# Side-chain replacements in a nanobody modelled against an Algoriphagus MoaD/ThiS family protein

The starting design was a 124-residue nanobody (VHH) directed at a MoaD/ThiS family protein from Algoriphagus. Every structure and outcome described here reflects a computed prediction rather than a laboratory measurement.

Target sequence, possibly a single domain: MPHTIHIKAFGMVAETIGSDSLEMENPGSSEALKQQLFKQFPGLKSMKFSLALDKKMIQSDTDISQGKEIALLPPFSGG

Starting binder sequence: QVQLQESGGGLVQAGGSLRLSCAASEHIPNIKEAGWFRQAPGKEREFVAAITVEFSIRYYADSVKGRFTISRDNAKRTQYLQMSSLKPEDTAVYYCAASTEKINVYRLEDWGYWGQGTQVTVSS

Backbone model:
Amino acid sequence: MPHTIHIKAFGMVAETIGSDSLEMENPGSSEALKQQLFKQFPGLKSMKFSLALDKKMIQSDTDISQGKEIALLPPFSGG
Amino acid sequence: QVQLQESGGGLVQAGGSLRLSCAASEHIPNIKEAGWFRQAPGKEREFVAAITVEFSIRYYADSVKGRFTISRDNAKRTQYLQMSSLKPEDTAVYYCAASTEKINVYRLEDWGYWGQGTQVTVSS
């Protein structure tokens, strides 16, 4: 259904969530998605991670209504 | 003691479908997580699926991804497991579970409310 988006989590993000794969109702924007994830998984609030929408990095609040997958990527460089 | 009650189990041929339902014997306030587990003869009870009440975040065991769908009607306080493309390996007693806390959904011991189970038998 166009209302579902898949969440893939990696590294310490996956450990904090307790899963590397989730599905959720697509909230339409990346900011809304982050806020829902922070409310469900408070440990994420203290973490640095990046979002990729359908394998493309996003830097700011982005319309994700047509997206299929969000990846939650921890920092790469010893950070 | 409040108990969950499963329904919809039965005998089905391989490739078939079945929908399980689960409701509480009385109201359980502030449910945060709902889940399904199963136990085959001689095996330990294993995680099948879970859904969060807030935001409908869904978790699935790898063995059922793409074949099973968990859902919840929050107004009716009823959770469902839609099972499709059933295999003989899916034969088990299926248990519903619920938690009033945010928990590690994979850990059996974290769930506070359980049903008595419903038998699902998939014939080859």

Residues were numbered sequentially along each chain, without an antibody numbering scheme.

The binder's CDR2 lay across a target strand and helix. On the strand, binder Arg58 formed a backbone-to-backbone hydrogen bond with Glu23, against which framework Tyr60 also rested. Binder Ile57 touched Leu22 and Gln40, and Tyr59 touched Leu22 and the loop residue Ser19. Along the helix, binder Phe55 covered Gln36 and Lys39, Glu54 formed a salt bridge with Lys39, and Thr52 met Gln40.

From CDR1, Glu33 hydrogen-bonded to target Gln40. From CDR3, Lys102 hydrogen-bonded to the backbone of target Lys39, and Tyr106 to target Ser19.

Each step altered the binder and was compared with the parent sequence, the best design up to that point.

## Step 1. Positions 54 and 56

The mutant combining glutamate 54 to glutamine with serine 56 to leucine looked, in prediction, about equal to the parent sequence, which was retained. Neutral Gln54 gave up the salt bridge to target Lys39, while Leu56, like the serine, only grazed the target strand. Unless the replacements offset each other, the salt bridge probably contributed little.

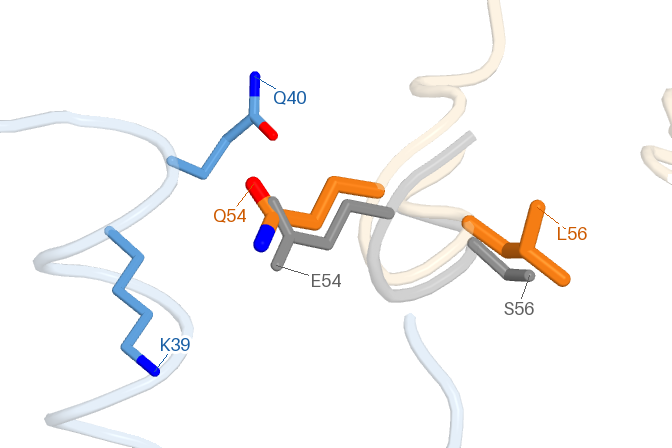
Glutamate 54 to glutamine and serine 56 to leucine with target Lys39 and Gln40, showing old side chains in gray, new ones in orange and target residues in blue. In every panel, a dashed line is a polar contact in that particular model; only those that persist from model to model count as bonds in the text.

## Step 2. Positions 55 and 106

When phenylalanine 55 to leucine and tyrosine 106 to lysine were introduced, the complex was predicted to be tighter, and both were carried forward. The smaller Leu55 still lay against target Gln36 but no longer against Lys39. Lys106 kept the hydrogen bond to target Ser19 without the ring's packing. Neither aromatic ring appeared necessary, but the contacts did not explain the gain or show which replacement supplied it.

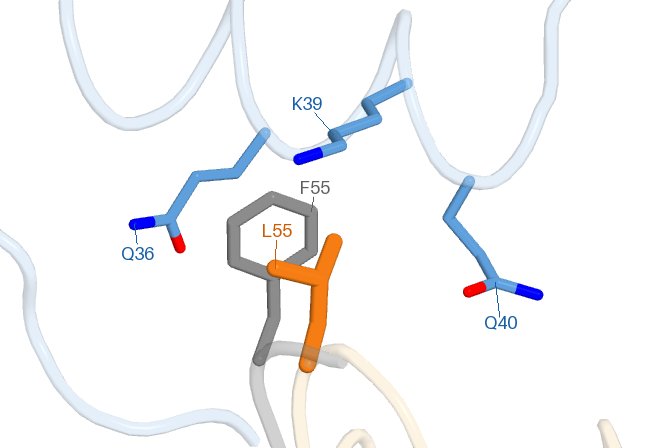
Phenylalanine 55 to leucine beside target Gln36, Lys39 and Gln40.

## Step 3. Position 104

Changing asparagine 104 to aspartate resulted in a predicted loss of binding, and the replacement was dropped. Both side chains merely brushed target Gly18. Elsewhere, binder Leu55 regained contact with Lys39, but Glu33 lost its hydrogen bond to Gln40, and binder Asp62 came near the like-charged target Asp20. The cost may therefore have come from a shift in the wider interface.

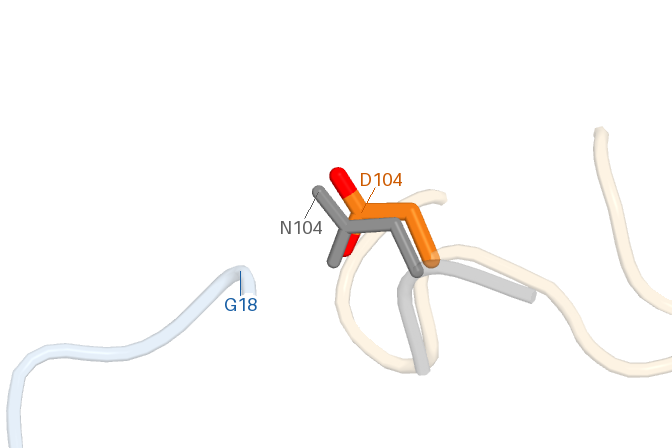
Asparagine 104 to aspartate near target Gly18.

## Step 4. Positions 58 and 106

The binder bearing arginine 58 to leucine and lysine 106 to glutamate was predicted to bind far worse than the parent sequence, and it could not be placed reliably. In the parent, Arg58 held target Glu23 through both its backbone and a salt bridge, and Lys106 bonded to Ser19. The discarded pair removed two positive charges and added a negative one, plausibly a poor match for target Asp20 and Glu23.

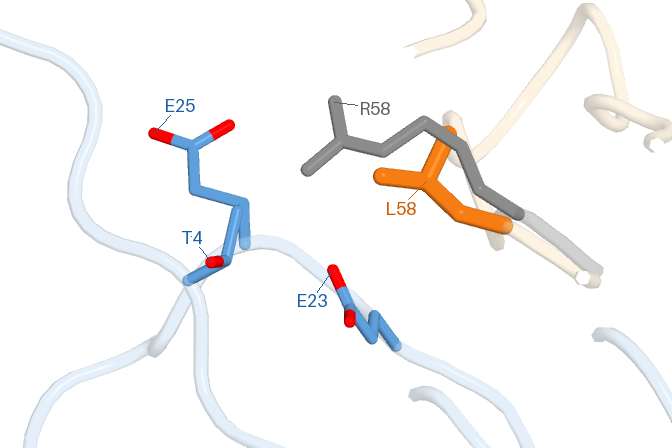
Arginine 58 to leucine with target Thr4, Glu23 and Glu25.

## Step 5. Positions 102 and 104

With lysine 102 to tyrosine and asparagine 104 to arginine, engagement was expected to be impaired, so neither was kept. Lys102 had hydrogen-bonded to the backbones of target Lys39 and Gln40, as suits an amine facing carbonyls at the end of a helix. Tyr102 only rested against Gln40, and Arg104 remained peripheral. Binder Glu33, Tyr60 and Lys65 also lost their respective contacts with Gln40, Glu23 and Ser21, suggesting a broader loosening.

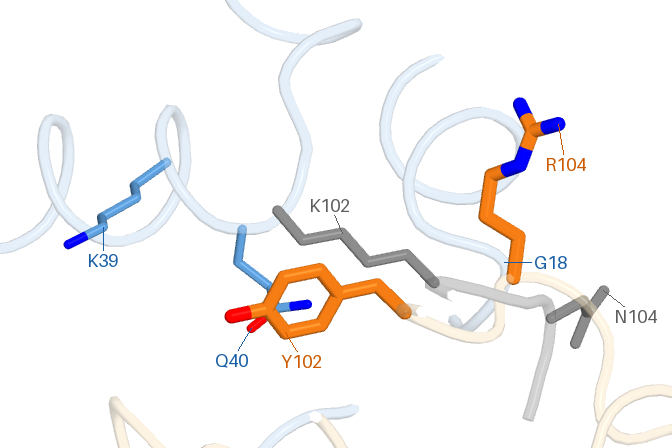
Lysine 102 to tyrosine and asparagine 104 to arginine with target Gly18, Lys39 and Gln40.

## Step 6. Positions 52 and 54

The mutant carrying threonine 52 to glutamine and glutamate 54 to valine looked like a large step backward in modelled binding and was rejected. Gln52 still met target Gln40, but Val54 made no lasting contact, and Lys102 lost its bond to the Lys39 backbone. Because the salt bridge had seemed dispensable in step 1, the longer Gln52 or the branched Val54 may have disturbed the fit.

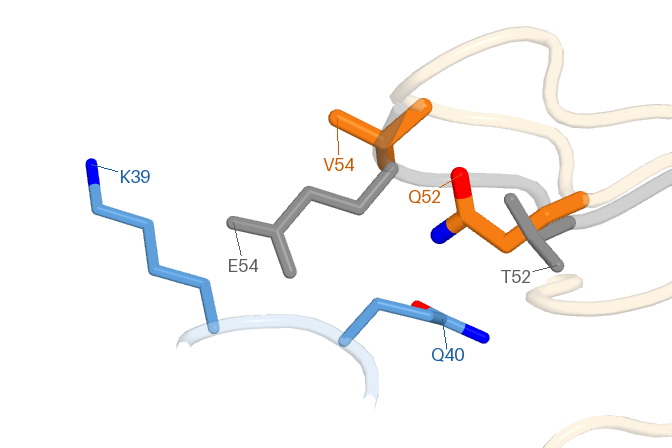
Threonine 52 to glutamine and glutamate 54 to valine beside target Lys39 and Gln40.

## Step 7. Positions 55 and 102

When leucine 55 to aspartate and lysine 102 to glutamine were introduced, the predicted complex was far weaker, and the parent sequence stood. Asp55 scarcely reached the target helix and formed no salt bridge with Lys39. Gln102 retained the backbone bond to Gln40 but not that to Lys39. Lost nonpolar packing and the missing amine could each have contributed.

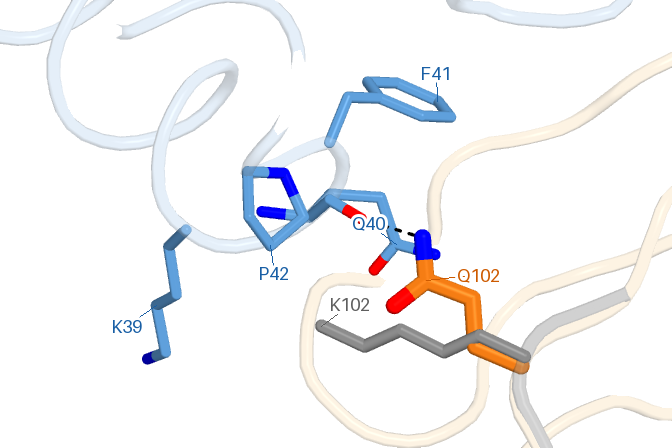
Lysine 102 to glutamine with target Lys39, Gln40, Phe41 and Pro42.

## Step 8. Positions 55 and 104

Taking on leucine 55 to arginine and asparagine 104 to glutamine led to a computed loss of binding, and both were set aside. Arg55 exchanged packing against target Gln36 for contact with Lys39 and a hydrogen bond to Gln40, while Gln104 settled against Gly18. However, binder Glu54 lost Lys39 and Glu33 lost Gln40. The new contacts seemed to displace existing ones rather than add to them.

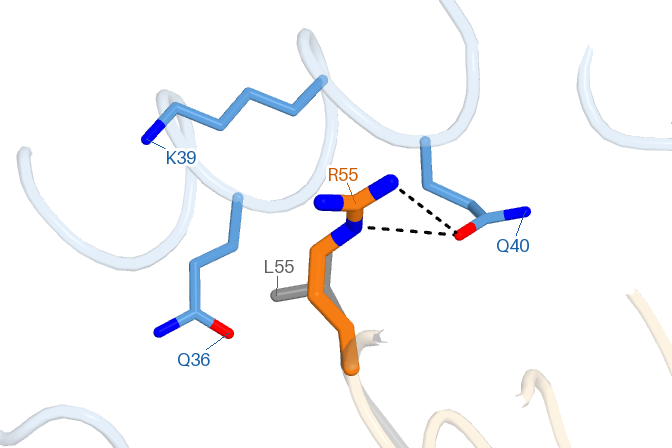
Leucine 55 to arginine beside target Gln36, Lys39 and Gln40.

## Step 9. Position 57

The binder bearing isoleucine 57 to histidine was predicted to bind far worse than the parent sequence and was discarded. Ile57 had sat between target Leu22 and Gln40, whereas the variant had no dependable placement. A polar imidazole was probably ill suited to burial between strand and helix.

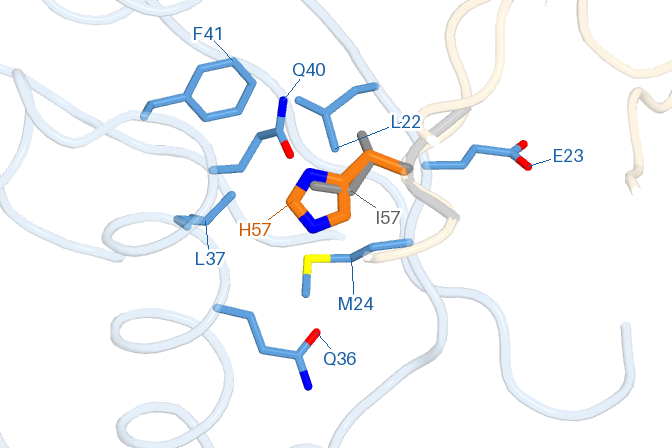
Isoleucine 57 to histidine among target residues including Leu22, Met24, Leu37 and Gln40.

## Step 10. Position 57

With isoleucine 57 to phenylalanine, engagement was expected to be enhanced, and this variant became the parent sequence. Phe57 kept target Leu22 and Gln40 and additionally reached Met24, Gln36, Leu37 and Phe41. The larger nonpolar ring appeared to fill a mostly hydrophobic pocket that isoleucine had only partly occupied. Binder Thr52 gained a hydrogen bond to Gln40 as Glu33 lost its own, and Leu55 took over packing against Lys39 from Glu54.

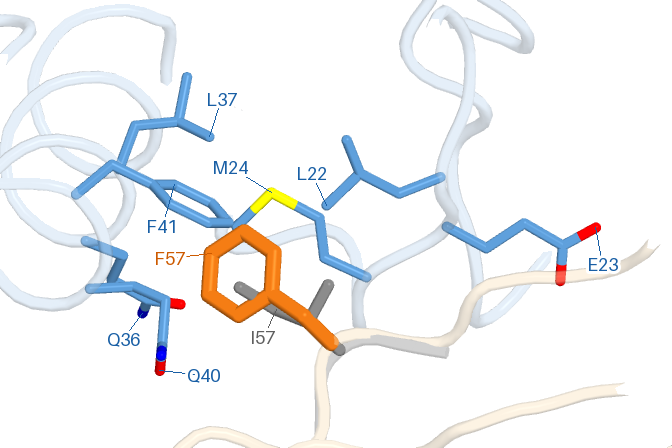
Isoleucine 57 to phenylalanine among target Leu22, Met24, Gln36, Leu37, Gln40 and Phe41.

## Step 11. Position 106

The lysine 106 to histidine mutant looked like a step backward in predicted binding and was not retained. His106 only skimmed target Gly18 and Ser19, losing the hydrogen bond to Ser19. Lysine and the original tyrosine had both made that bond, so histidine may have been too short.

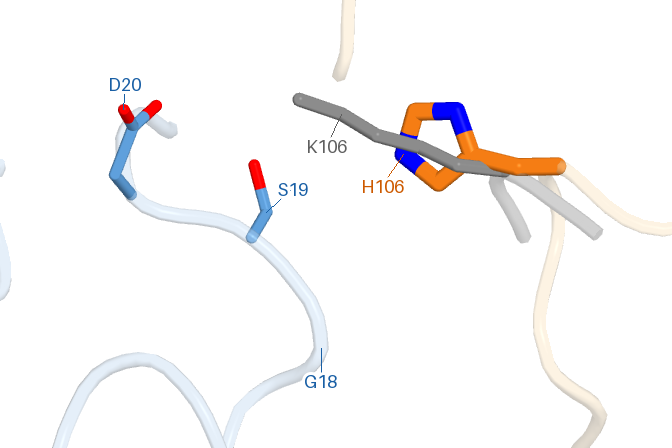
Lysine 106 to histidine near target Gly18, Ser19 and Asp20.

## Step 12. Positions 57 and 58

When phenylalanine 57 to histidine and arginine 58 to lysine were introduced, the modelled complex was far weaker, with no reliable arrangement, and the pair was rejected. The parent residues had filled the pocket and paired with the backbone of target Glu23. Histidine 57 alone had been comparably damaging in step 9, so little could be inferred about the charge-preserving Lys58.

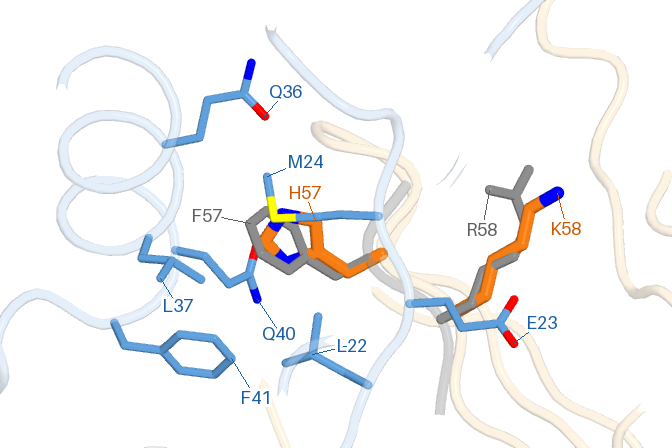
Phenylalanine 57 to histidine and arginine 58 to lysine with target residues including Leu22, Glu23, Met24 and Gln40.

## Step 13. Positions 55 and 59

Combining leucine 55 to isoleucine with tyrosine 59 to glutamine produced a large predicted loss of binding, and neither was adopted. In the parent sequence, Leu55 lay against target Lys39 and Gln40, and Tyr59 against Ser19 and Leu22. The variant's position was too uncertain to assign contacts. Removing the ring seemed the more drastic change, although isoleucine's different branching could also have mattered.

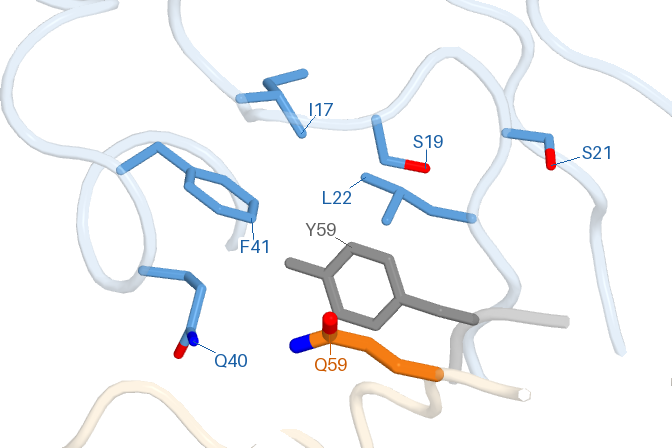
Tyrosine 59 to glutamine with target residues including Ile17, Ser19, Leu22 and Phe41.

## Step 14. Position 59

The binder bearing tyrosine 59 to histidine was predicted to bind far worse than the parent sequence, which remained in place. His59 touched target Leu22 but no longer Ser19, and Lys106 also lost its bond to Ser19. A regained salt bridge between binder Arg58 and target Glu23 did not compensate. Tyrosine's larger ring probably helped seat the binder against the target loop.

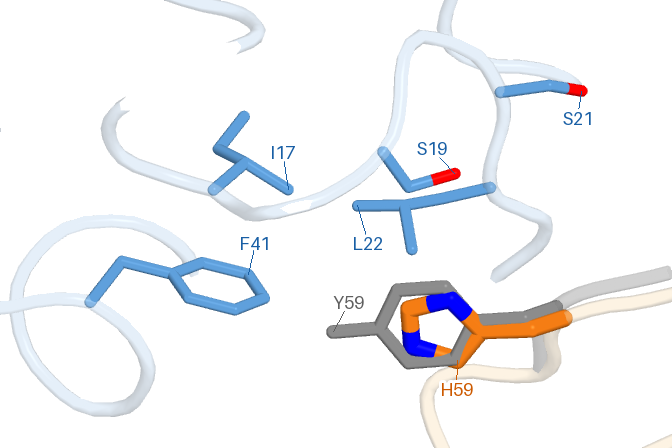
Tyrosine 59 to histidine with target Ile17, Ser19, Ser21, Leu22 and Phe41.

## Step 15. Positions 57 and 58

With phenylalanine 57 to leucine and arginine 58 to histidine, engagement was expected to be severely impaired, and both were dropped. No trustworthy arrangement emerged to compare with the parent's pocket and strand contacts. Leucine may have underfilled the pocket, but the similarly sized isoleucine had been accommodated, so losing Arg58 was also a plausible cause.

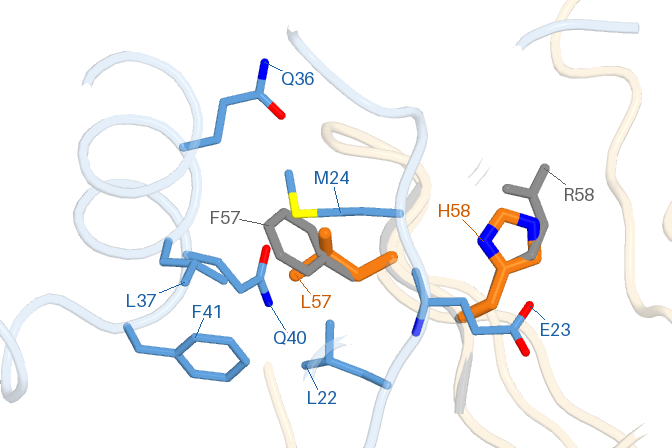
Phenylalanine 57 to leucine and arginine 58 to histidine with target residues including Leu22, Glu23, Met24 and Phe41.

## Step 16. Position 58

The arginine 58 to aspartate mutant looked like a large step backward in computed binding, lacked a reliable placement and was rejected. Arg58 had bonded to target Glu23 through its backbone, which aspartate could in principle also do. The side chain therefore seemed to matter, perhaps because aspartate repelled Glu23 and favored strand pairing less.

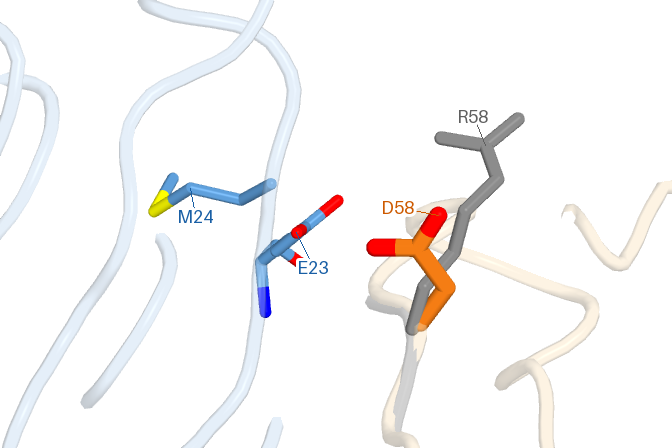
Arginine 58 to aspartate, laid onto the earlier design's pose, with target Glu23 and Met24.

## The resulting design

The best design came from step 10 and carried phenylalanine 55 to leucine, isoleucine 57 to phenylalanine and tyrosine 106 to lysine. It was predicted to bind far better than the starting design, with moderate confidence in the interface.

Final binder sequence: QVQLQESGGGLVQAGGSLRLSCAASEHIPNIKEAGWFRQAPGKEREFVAAITVELSFRYYADSVKGRFTISRDNAKRTQYLQMSSLKPEDTAVYYCAASTEKINVKRLEDWGYWGQGTQVTVSS

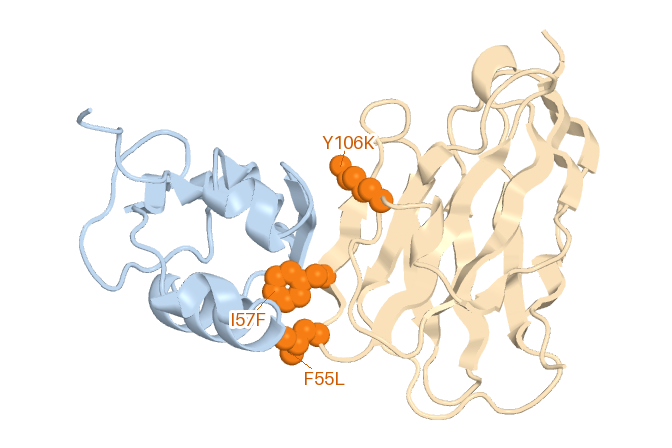
The whole final complex, with the target in pale blue, the binder in pale orange and side chains differing from the start as orange spheres.

## What the predictions favored

The predictions favored an interface centered on binder positions 57 to 59. Position 57 called for a large nonpolar ring in the pocket lined by target Leu22, Met24, Leu37 and Phe41. Arginine was preferred at 58, paired with target Glu23, and tyrosine at 59, spanning Ser19 and Leu22. Framework Tyr60 and Lys65 extended the contact along the strand.

Around this core, a long hydrogen-bond donor such as lysine suited position 106, facing target Ser19. Along the target helix, the models favored Thr52, Leu55 and Lys102, although these positions were only varied in pairs. The salt bridge from Glu54 appeared less important.

The changes to avoid were histidine at 57, 59 or 106 and aspartate at 58 or 104. Charged residues at 55 and glutamate at 106 also fared poorly, though only alongside other replacements.